A helical surface that mixes leucines and valines with glutamates and lysines poses a chemical problem: a binder has to cover the greasy side chains without stranding the charged ones away from water or a partner. Our target, a DUF4398 domain-containing protein from Acinetobacter dispersus, offers such a surface, and we approach it with an 87-residue minibinder. Structures and outcomes here are computed rather than measured, with each effect drawn from a comparison of predicted interfaces.

Target sequence: MEFQVKKAVILTLIFFLIGCHNSELKRLNNDLKNLEQKEQELAKEAEKAVENCDNAVQKFKDEEKQNKDNAQEFAKAAAEICQSSVDYKEKQLEVAEKILLVQVEIIAEESKGK

Starting binder, our first running best: LRRIIIRWIRRRIRRKFQRIEEALRVLKSDVKLSSGEQRRQERRRIRRIRRLIRRVEIQYVNFVEPVFFIFEFNGNPSSFLFLFLLL

Co-folded model of the target and the binder:
Amino acid sequence: MEFQVKKAVILTLIFFLIGCHNSELKRLNNDLKNLEQKEQELAKEAEKAVENCDNAVQKFKDEEKQNKDNAQEFAKAAAEICQSSVDYKEKQLEVAEKILLVQVEIIAEESKGK
Amino acid sequence: LRRIIIRWIRRRIRRKFQRIEEALRVLKSDVKLSSGEQRRQERRRIRRIRRLIRRVEIQYVNFVEPVFFIFEFNGNPSSFLFLFLLL
């Protein structure tokens, strides 16, 4: 009778440990999904900002060939527009690093559940 | 000059992610007795990680030209500091 109770307690503790493990995997996979979605959104914004930057640089080059006196204002405008592309790329890369770390954590957590 | 900087960036990115790849290799050796399905799932995850690393590398290389343009015409070194701090 007591042996069966101790066996049931041990099995209950093992079941709770398995439940905590599954909850952690669910949290990690949800974090990964959110980060991947954010990275994709930042990648889209970064791509748009790069296109705007390329257009602004082309405008500067065209003006430089036609009127060197006005080219400086176009260069300054292009630099400001291109700074936005740098800012979005920084954010995208930071999120990409977080994705890599979460992926490593998921692999480690999956190894525990064997 | 530009080519030298691009090569330096690629080397630094590879070193940064090489530590992540070594951690993955150690984890895989600890679970060599996995089932066949579990091994396929882990291979898929590792392949996704390597694709992301390559995408990040390409994006950093493509980053160099806008950073040079901003520095040349605005004199703002913060974009270069971002590259050095990240790497």

Every mutation is made in the binder, on the running best.

Q: Do Q38->H, L52->K and P66->L, all in helix 2, favour or disfavour binding?

A: They strongly favour predicted binding, and this candidate becomes the running best. H38 still packs on target K114 and adds a hydrogen bond. L52 covered target A96, I99 and L100, while K52 keeps only L100. L66 rests against target S85 and V86, which proline only grazed, and leucine generally suits a helix better. The pose shifts, letting binder Y60 hydrogen-bond to target E97. No one mutation can claim the gain.

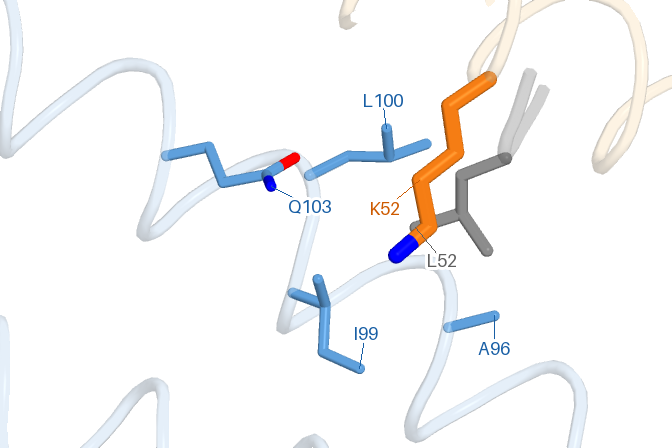
L52->K beside target A96, I99, L100 and Q103, with the old side chain gray, the new one orange and target residues blue. The close-ups each come from a single predicted structure, whose polar contacts are dashed; some don't hold up in repeat predictions, and the text doesn't count them.

Q: Can a candidate with F17->Y in helix 1 and E42->D in helix 2 out-bind the running best?

A: No, it is predicted to fall far short. F17 lay against target L100, which tyrosine hardly reaches, perhaps because its hydroxyl prefers water. D42 touches target I107 but, like the glutamate before it, sits near negatively charged target E110. Binder H38 also loses target K114.

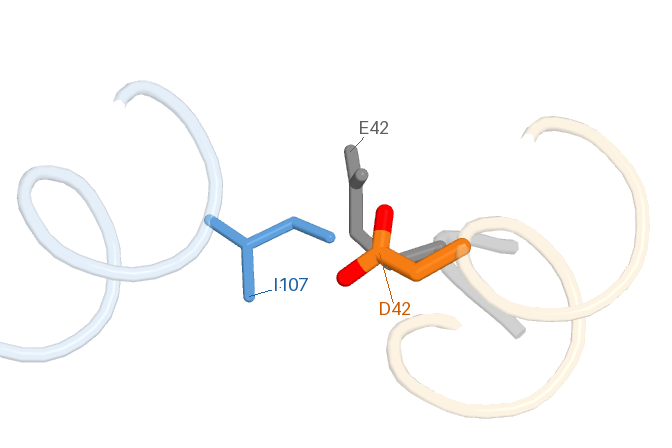
E42->D near target I107, with the old binder laid onto the new pose.

Q: Are I20->T, R45->Q and I70->E together an improvement or a regression?

A: A predicted regression. In helix 1, T20 trades target L101 for L100 and a hydrogen bond to E97. In helix 2, Q45 keeps target I107 but loses the salt bridge to E110. Position 70 leaves target C82 and V86 and puts a negative charge near D54. Both charge changes look costly, though the pose also shifts.

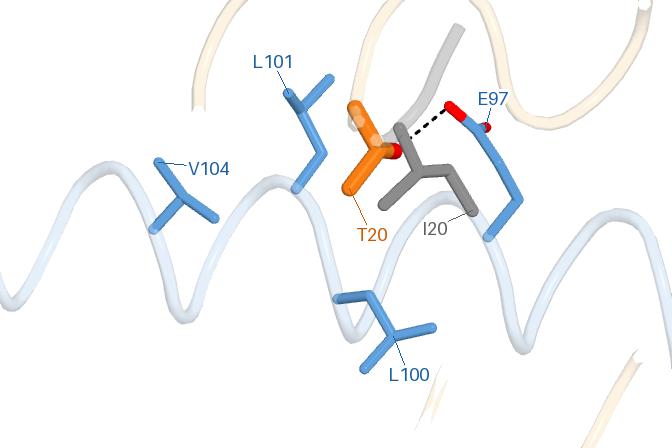
I20->T among target E97, L100, L101 and V104, with the old binder laid onto the new pose.

Q: What do A23->R, E42->A and Y60->H do for binding?

A: Predicted binding stays about level, so the running best stands. In helix 1, position 23 goes from brushing target V104 to a salt bridge with E105. A42 removes the like charge near target E110. H60, in helix 2, keeps target L93 but loses the hydrogen bond to E97. Gains and losses may cancel in the shifted pose.

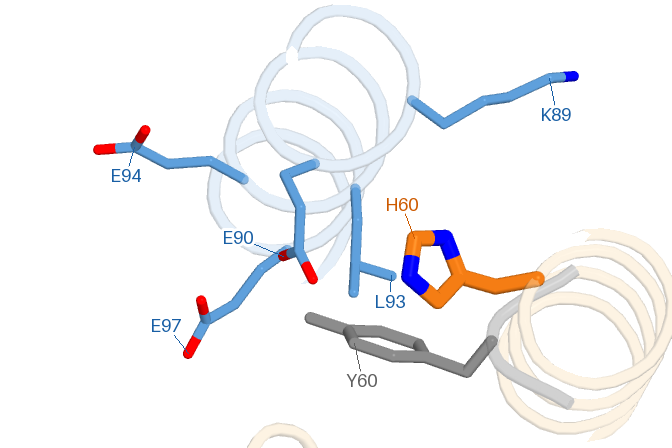
Y60->H beside target K89, E90, L93, E94 and E97.

Q: Can L27->Y, F73->M and L86->F, in helices 1, 2 and 3 respectively, beat the running best?

A: No, the prediction is a tie, and they are not kept. Y27 holds target I107 and exchanges V104 and A108 for S111. F73 spanned target V57, F60, A75 and A78, whereas M73 meets only A78. F86 loosens the contact with target E94. The thinner packing costs surprisingly little.

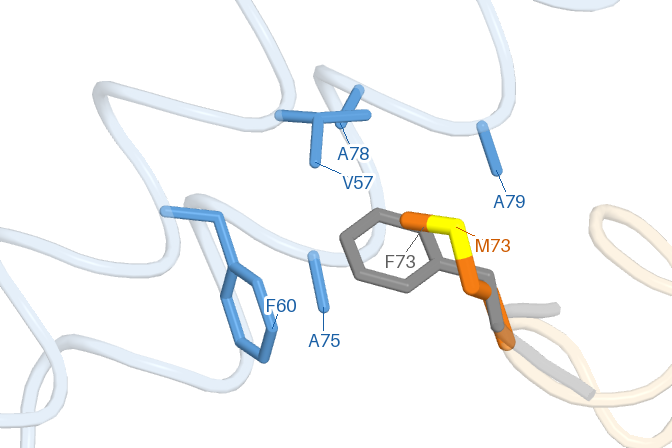
F73->M beside target V57, F60, A75, A78 and A79.

Q: Is the candidate with K52->M, L66->S and F73->I a step forward or back?

A: A step back in predicted binding. M52 adds target I99 to L100, but S66 lets go of target S85 and V86, and I73 retains only target A75. Since reduced packing at 73 was tolerated before, the small polar serine is a plausible suspect.

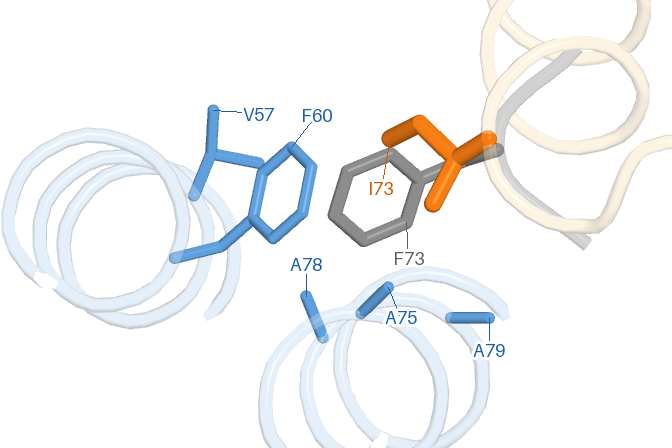
F73->I beside target V57, F60, A75, A78 and A79.

Q: Do E42->H, R45->Y and I49->S, along helix 2, help or hinder binding?

A: They are predicted to hinder it greatly. With no reliable pose, we can reason only from the old contacts. Histidine removes the negative charge near target E110, but tyrosine cannot replace arginine's salt bridge to it, and serine offers little to target Q103 and I107, where I49 packed.

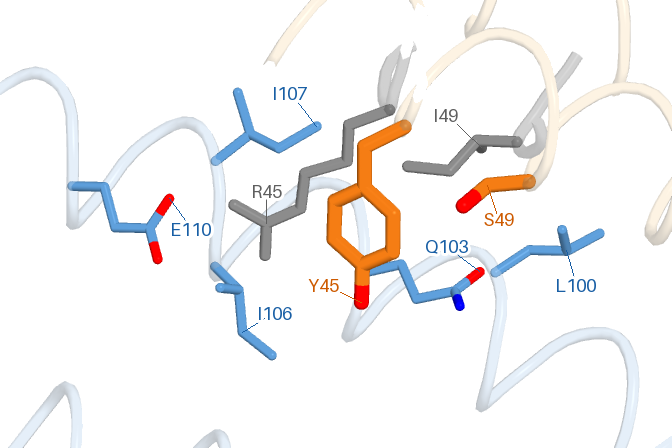
R45->Y and I49->S laid onto the earlier pose, near target L100, Q103, I106, I107 and E110.

Q: Can I53->V, Q59->P and Y60->L, also in helix 2, out-bind the running best?

A: No, predicted binding is far weaker, and the pose is uncertain. I53 touched target L100, Q59 and Y60 touched target L93, and Y60 also bonded to target E97. Proline lacks the backbone NH that a helix needs, so it may distort this whole stretch.

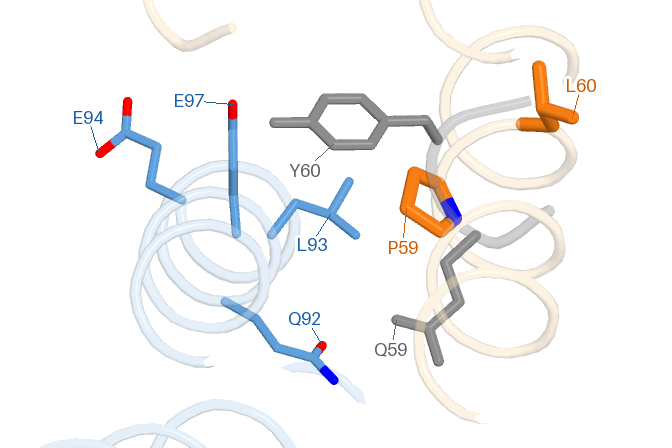
Y60->L and Q59->P laid onto the earlier pose, near target Q92, L93, E94 and E97.

Q: Do K16->L in helix 1 and L86->A in helix 3 make an improvement or a regression?

A: A large predicted regression, without a trustworthy pose. K16 both packed on target E97 and paired with its charge, which leucine cannot do. Alanine shortens the side chain that met target E94. The lost salt bridge is a likely contributor.

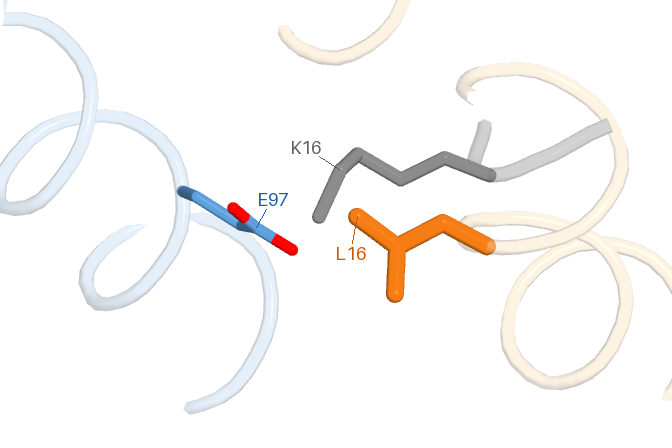
K16->L laid onto the earlier pose, near target E97.

Q: Do K16->R and F63->A favour or disfavour binding?

A: They disfavour it in the prediction. R16 preserves the salt bridge to target E97 and adds one to E90. In helix 2, however, F63 covered target V86, K89, E90 and L93, and alanine merely skims V86. The missing ring probably outweighs the extra ion pair.

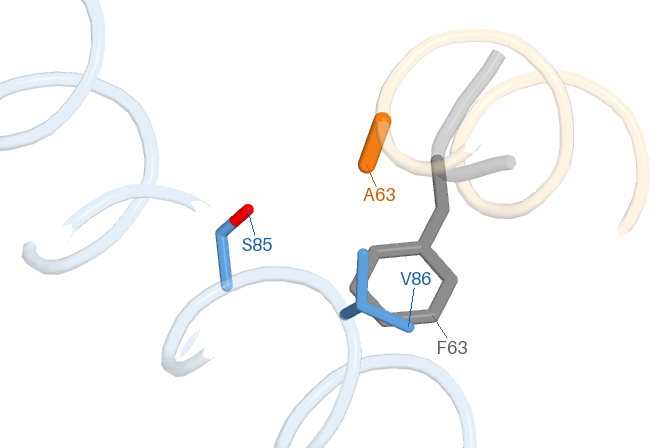
F63->A near target S85 and V86, with the old binder laid onto the new pose.

Q: Can a candidate carrying L24->E, V67->P and I70->V overtake the running best?

A: No, it is predicted to trail badly, with no dependable pose. Glutamate brings charge to a helix 1 position that grazed nonpolar target V104 and I107. V67 packed on target V86, and I70 on target C82 and V86, so a proline and a shorter side chain may unsettle that part of helix 2.

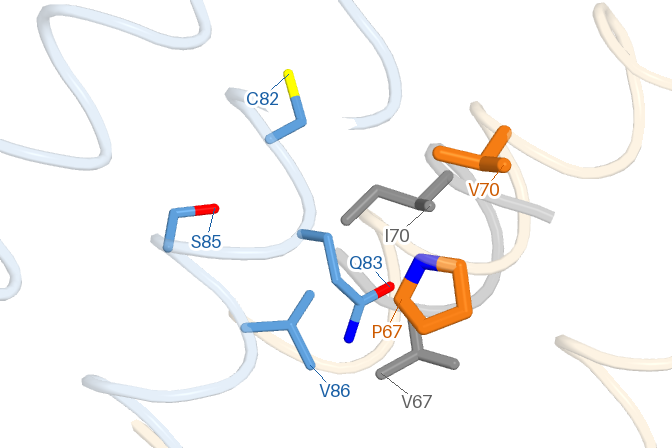
I70->V and V67->P laid onto the earlier pose, near target C82, Q83, S85 and V86.

Q: Do F17->Y, Y60->V and F69->L improve or worsen binding?

A: Predicted binding worsens sharply, and no placement is convincing. Tyrosine again adds a hydroxyl where F17 met target L100. In helix 2, two rings disappear: Y60 from target L93 and E97, and F69 from target V57. Any of these changes could contribute.

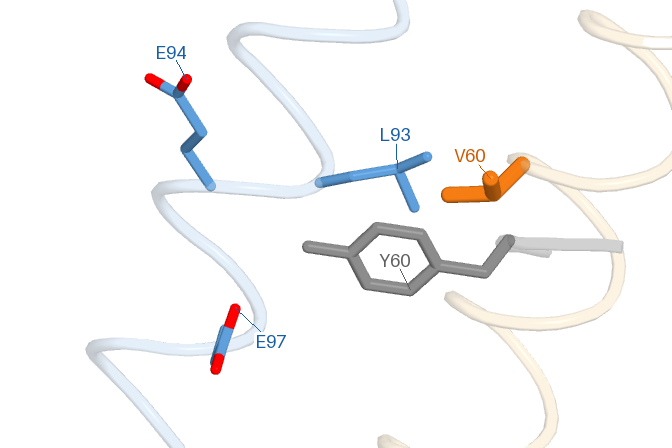
Y60->V laid onto the earlier pose, near target L93, E94 and E97.

Q: Do I20->V, I49->V and Y60->N work for or against binding?

A: Against it, as modelled. V20 adds target L100 to L101, while V49 loosens its hold on target Q103 and I107. N60 keeps target L93 without the hydrogen bond to E97. The pose shifts, and binder R19 replaces K16 as the partner of target E97. These contacts identify no single cause.

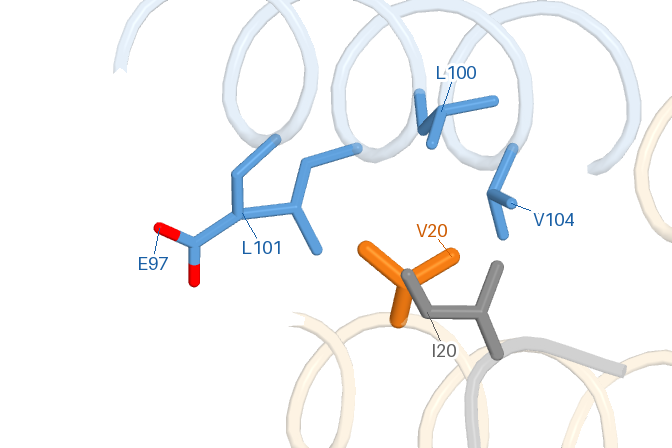
I20->V among target E97, L100, L101 and V104.

Q: Can I53->M and I70->L, both in helix 2, out-bind the running best?

A: Yes, in the prediction they can, giving a new running best. M53 keeps the contact with target L100. L70 stays on target C82 and exchanges V86 for A79 and Q83. Both remain nonpolar, and both shed the branch next to the backbone that makes isoleucine less comfortable in a helix, which may help.

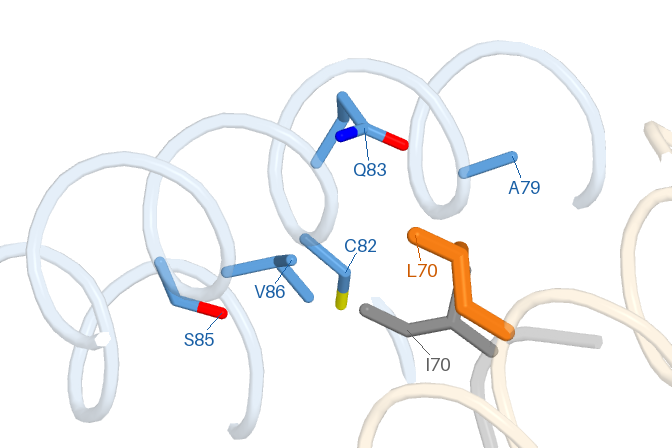
I70->L beside target A79, C82, Q83, S85 and V86.

Q: Is the pair F17->L and M53->Y an improvement or a regression?

A: A steep predicted regression. F17, by now resting on target E97, gives way to a leucine with no lasting contact. Y53 leaves target L100 for L93 and E97, hydrogen-bonding to the latter. The binder sits differently, so that new bond may come at the expense of the earlier fit.

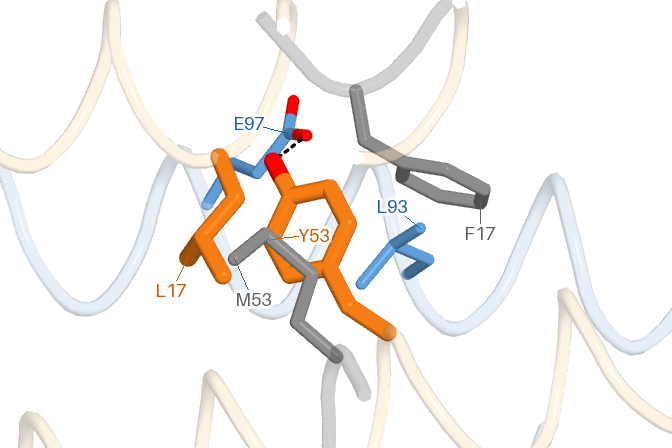
M53->Y and F17->L near target L93 and E97, with the old binder laid onto the new pose.

Q: Do K16->Q, L27->N and F73->A favour or disfavour binding?

A: They heavily disfavour predicted binding and leave the pose unresolved. Glutamine cannot supply K16's charge to target E97. Asparagine is a polar substitute for the leucine on target I107 and A108, and alanine removes the ring from target F60, A75, A78 and A79. Separate parts of the interface may weaken at once.

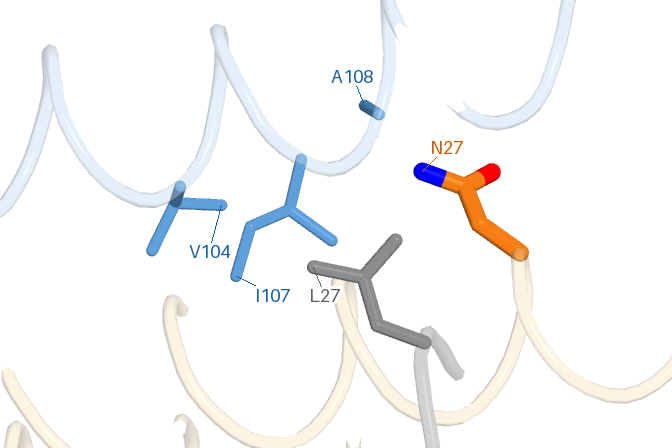
L27->N laid onto the earlier pose, near target V104, I107 and A108.

Q: Can A23->E with L66->V outdo the running best?

A: No, it is predicted to do much worse, with no credible pose. A23 only brushed target V104, but arginine here reached target E105, so glutamate might be repelled. Valine also shortens the side chain that packed on target V86.

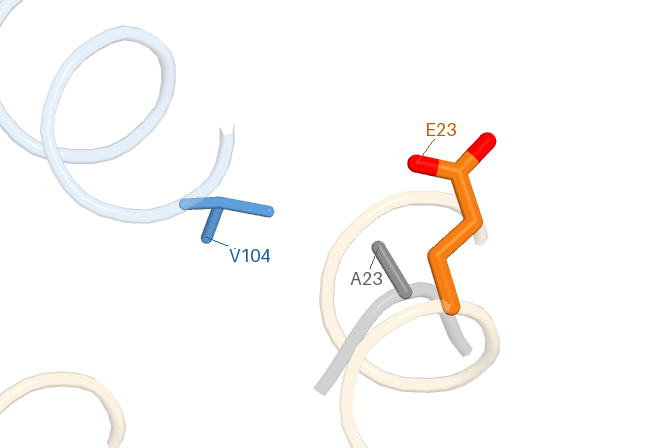
A23->E laid onto the earlier pose, near target V104.

Q: Do L27->W, R45->N and F73->M amount to progress or a setback?

A: A major predicted setback. W27 keeps target I107 and swaps A108 for S111, while M73 keeps target F60, A75 and A78 and swaps A79 for V57. N45 loses both target I107 and the salt bridge to E110. Because an aromatic at 27 and M73 appeared in a tie earlier, suspicion falls on position 45.

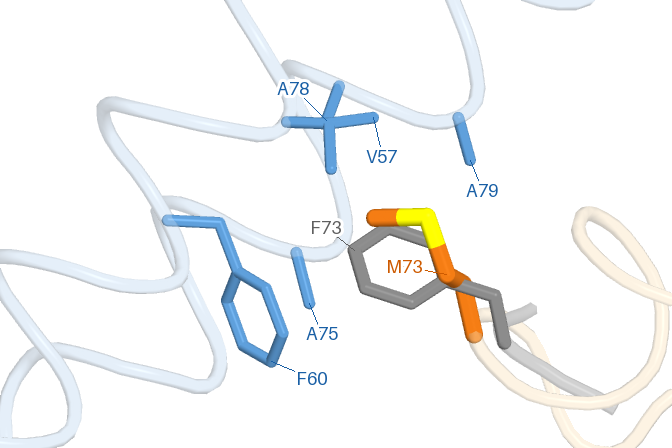
F73->M beside target V57, F60, A75, A78 and A79.

Q: Do S34->L, R45->K and I49->V favour or disfavour binding?

A: They favour predicted binding, and the candidate becomes the running best. In the loop, L34 grazes target S111 where serine had no steady contact. K45 preserves both the packing on target I107 and the salt bridge to E110. V49 trades packing on target Q103 for light contact with L100, Q103, V104 and I107. The pose shifts, pairing binder R12 with target E90. I49->V also appeared in a weaker candidate, so the credit stays with the combination.

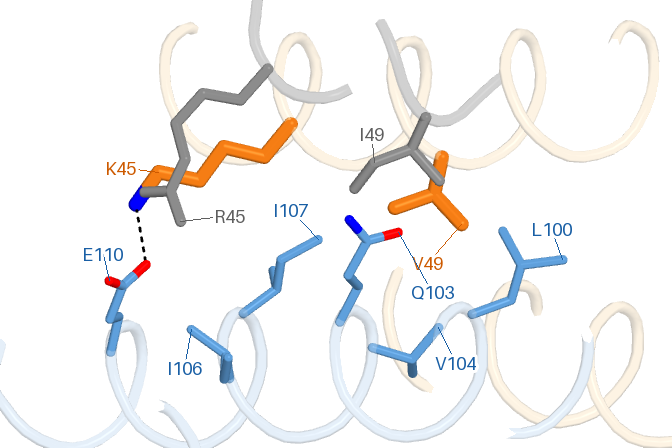
I49->V and R45->K beside target L100, Q103, V104, I106, I107 and E110.

That candidate is the best overall, with a confidently modelled interface and far better predicted binding than the start. It carries S34->L, Q38->H, R45->K, I49->V, L52->K, I53->M, P66->L and I70->L.

Final sequence: LRRIIIRWIRRRIRRKFQRIEEALRVLKSDVKLLSGEHRRQERRKIRRVRRKMRRVEIQYVNFVELVFFLFEFNGNPSSFLFLFLLL

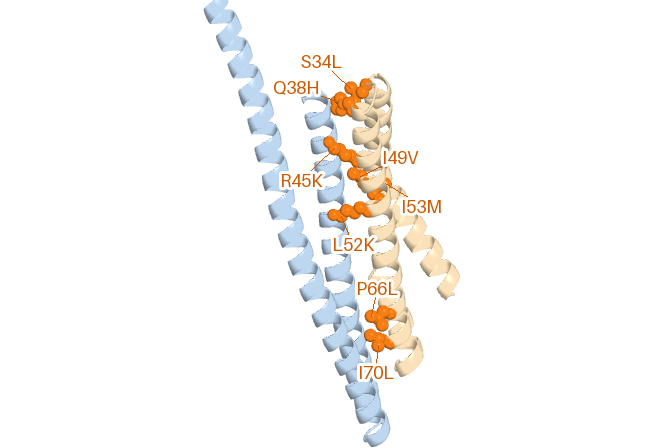
The final complex, with the target pale blue, the binder pale orange and side chains that differ from the start as orange spheres.

The predictions favour nonpolar cover along the target helix from L93 to A108, supplied by binder F17, I20, L24, L27, M53 and V56, along with K52. Beside that strip they favour positive side chains: binder K16 for target E97, lysine or arginine at binder 45 for target E110, and binder R12 for target E90. Farther along, they favour rings at binder 60 and 63 near target K89, and leucine at binder 66 and 70, although contacts in that region move with the pose.

Because mutations came in groups, the warnings are inferences. The predictions argue against neutralising binder 16 or 45, replacing F17, shrinking F63 or L66, putting proline into helix 2, and placing acidic or small polar side chains against the target's greasy patches. They favour keeping packing and charge pairing together, since an extra salt bridge or hydrogen bond is no guarantee of a better candidate.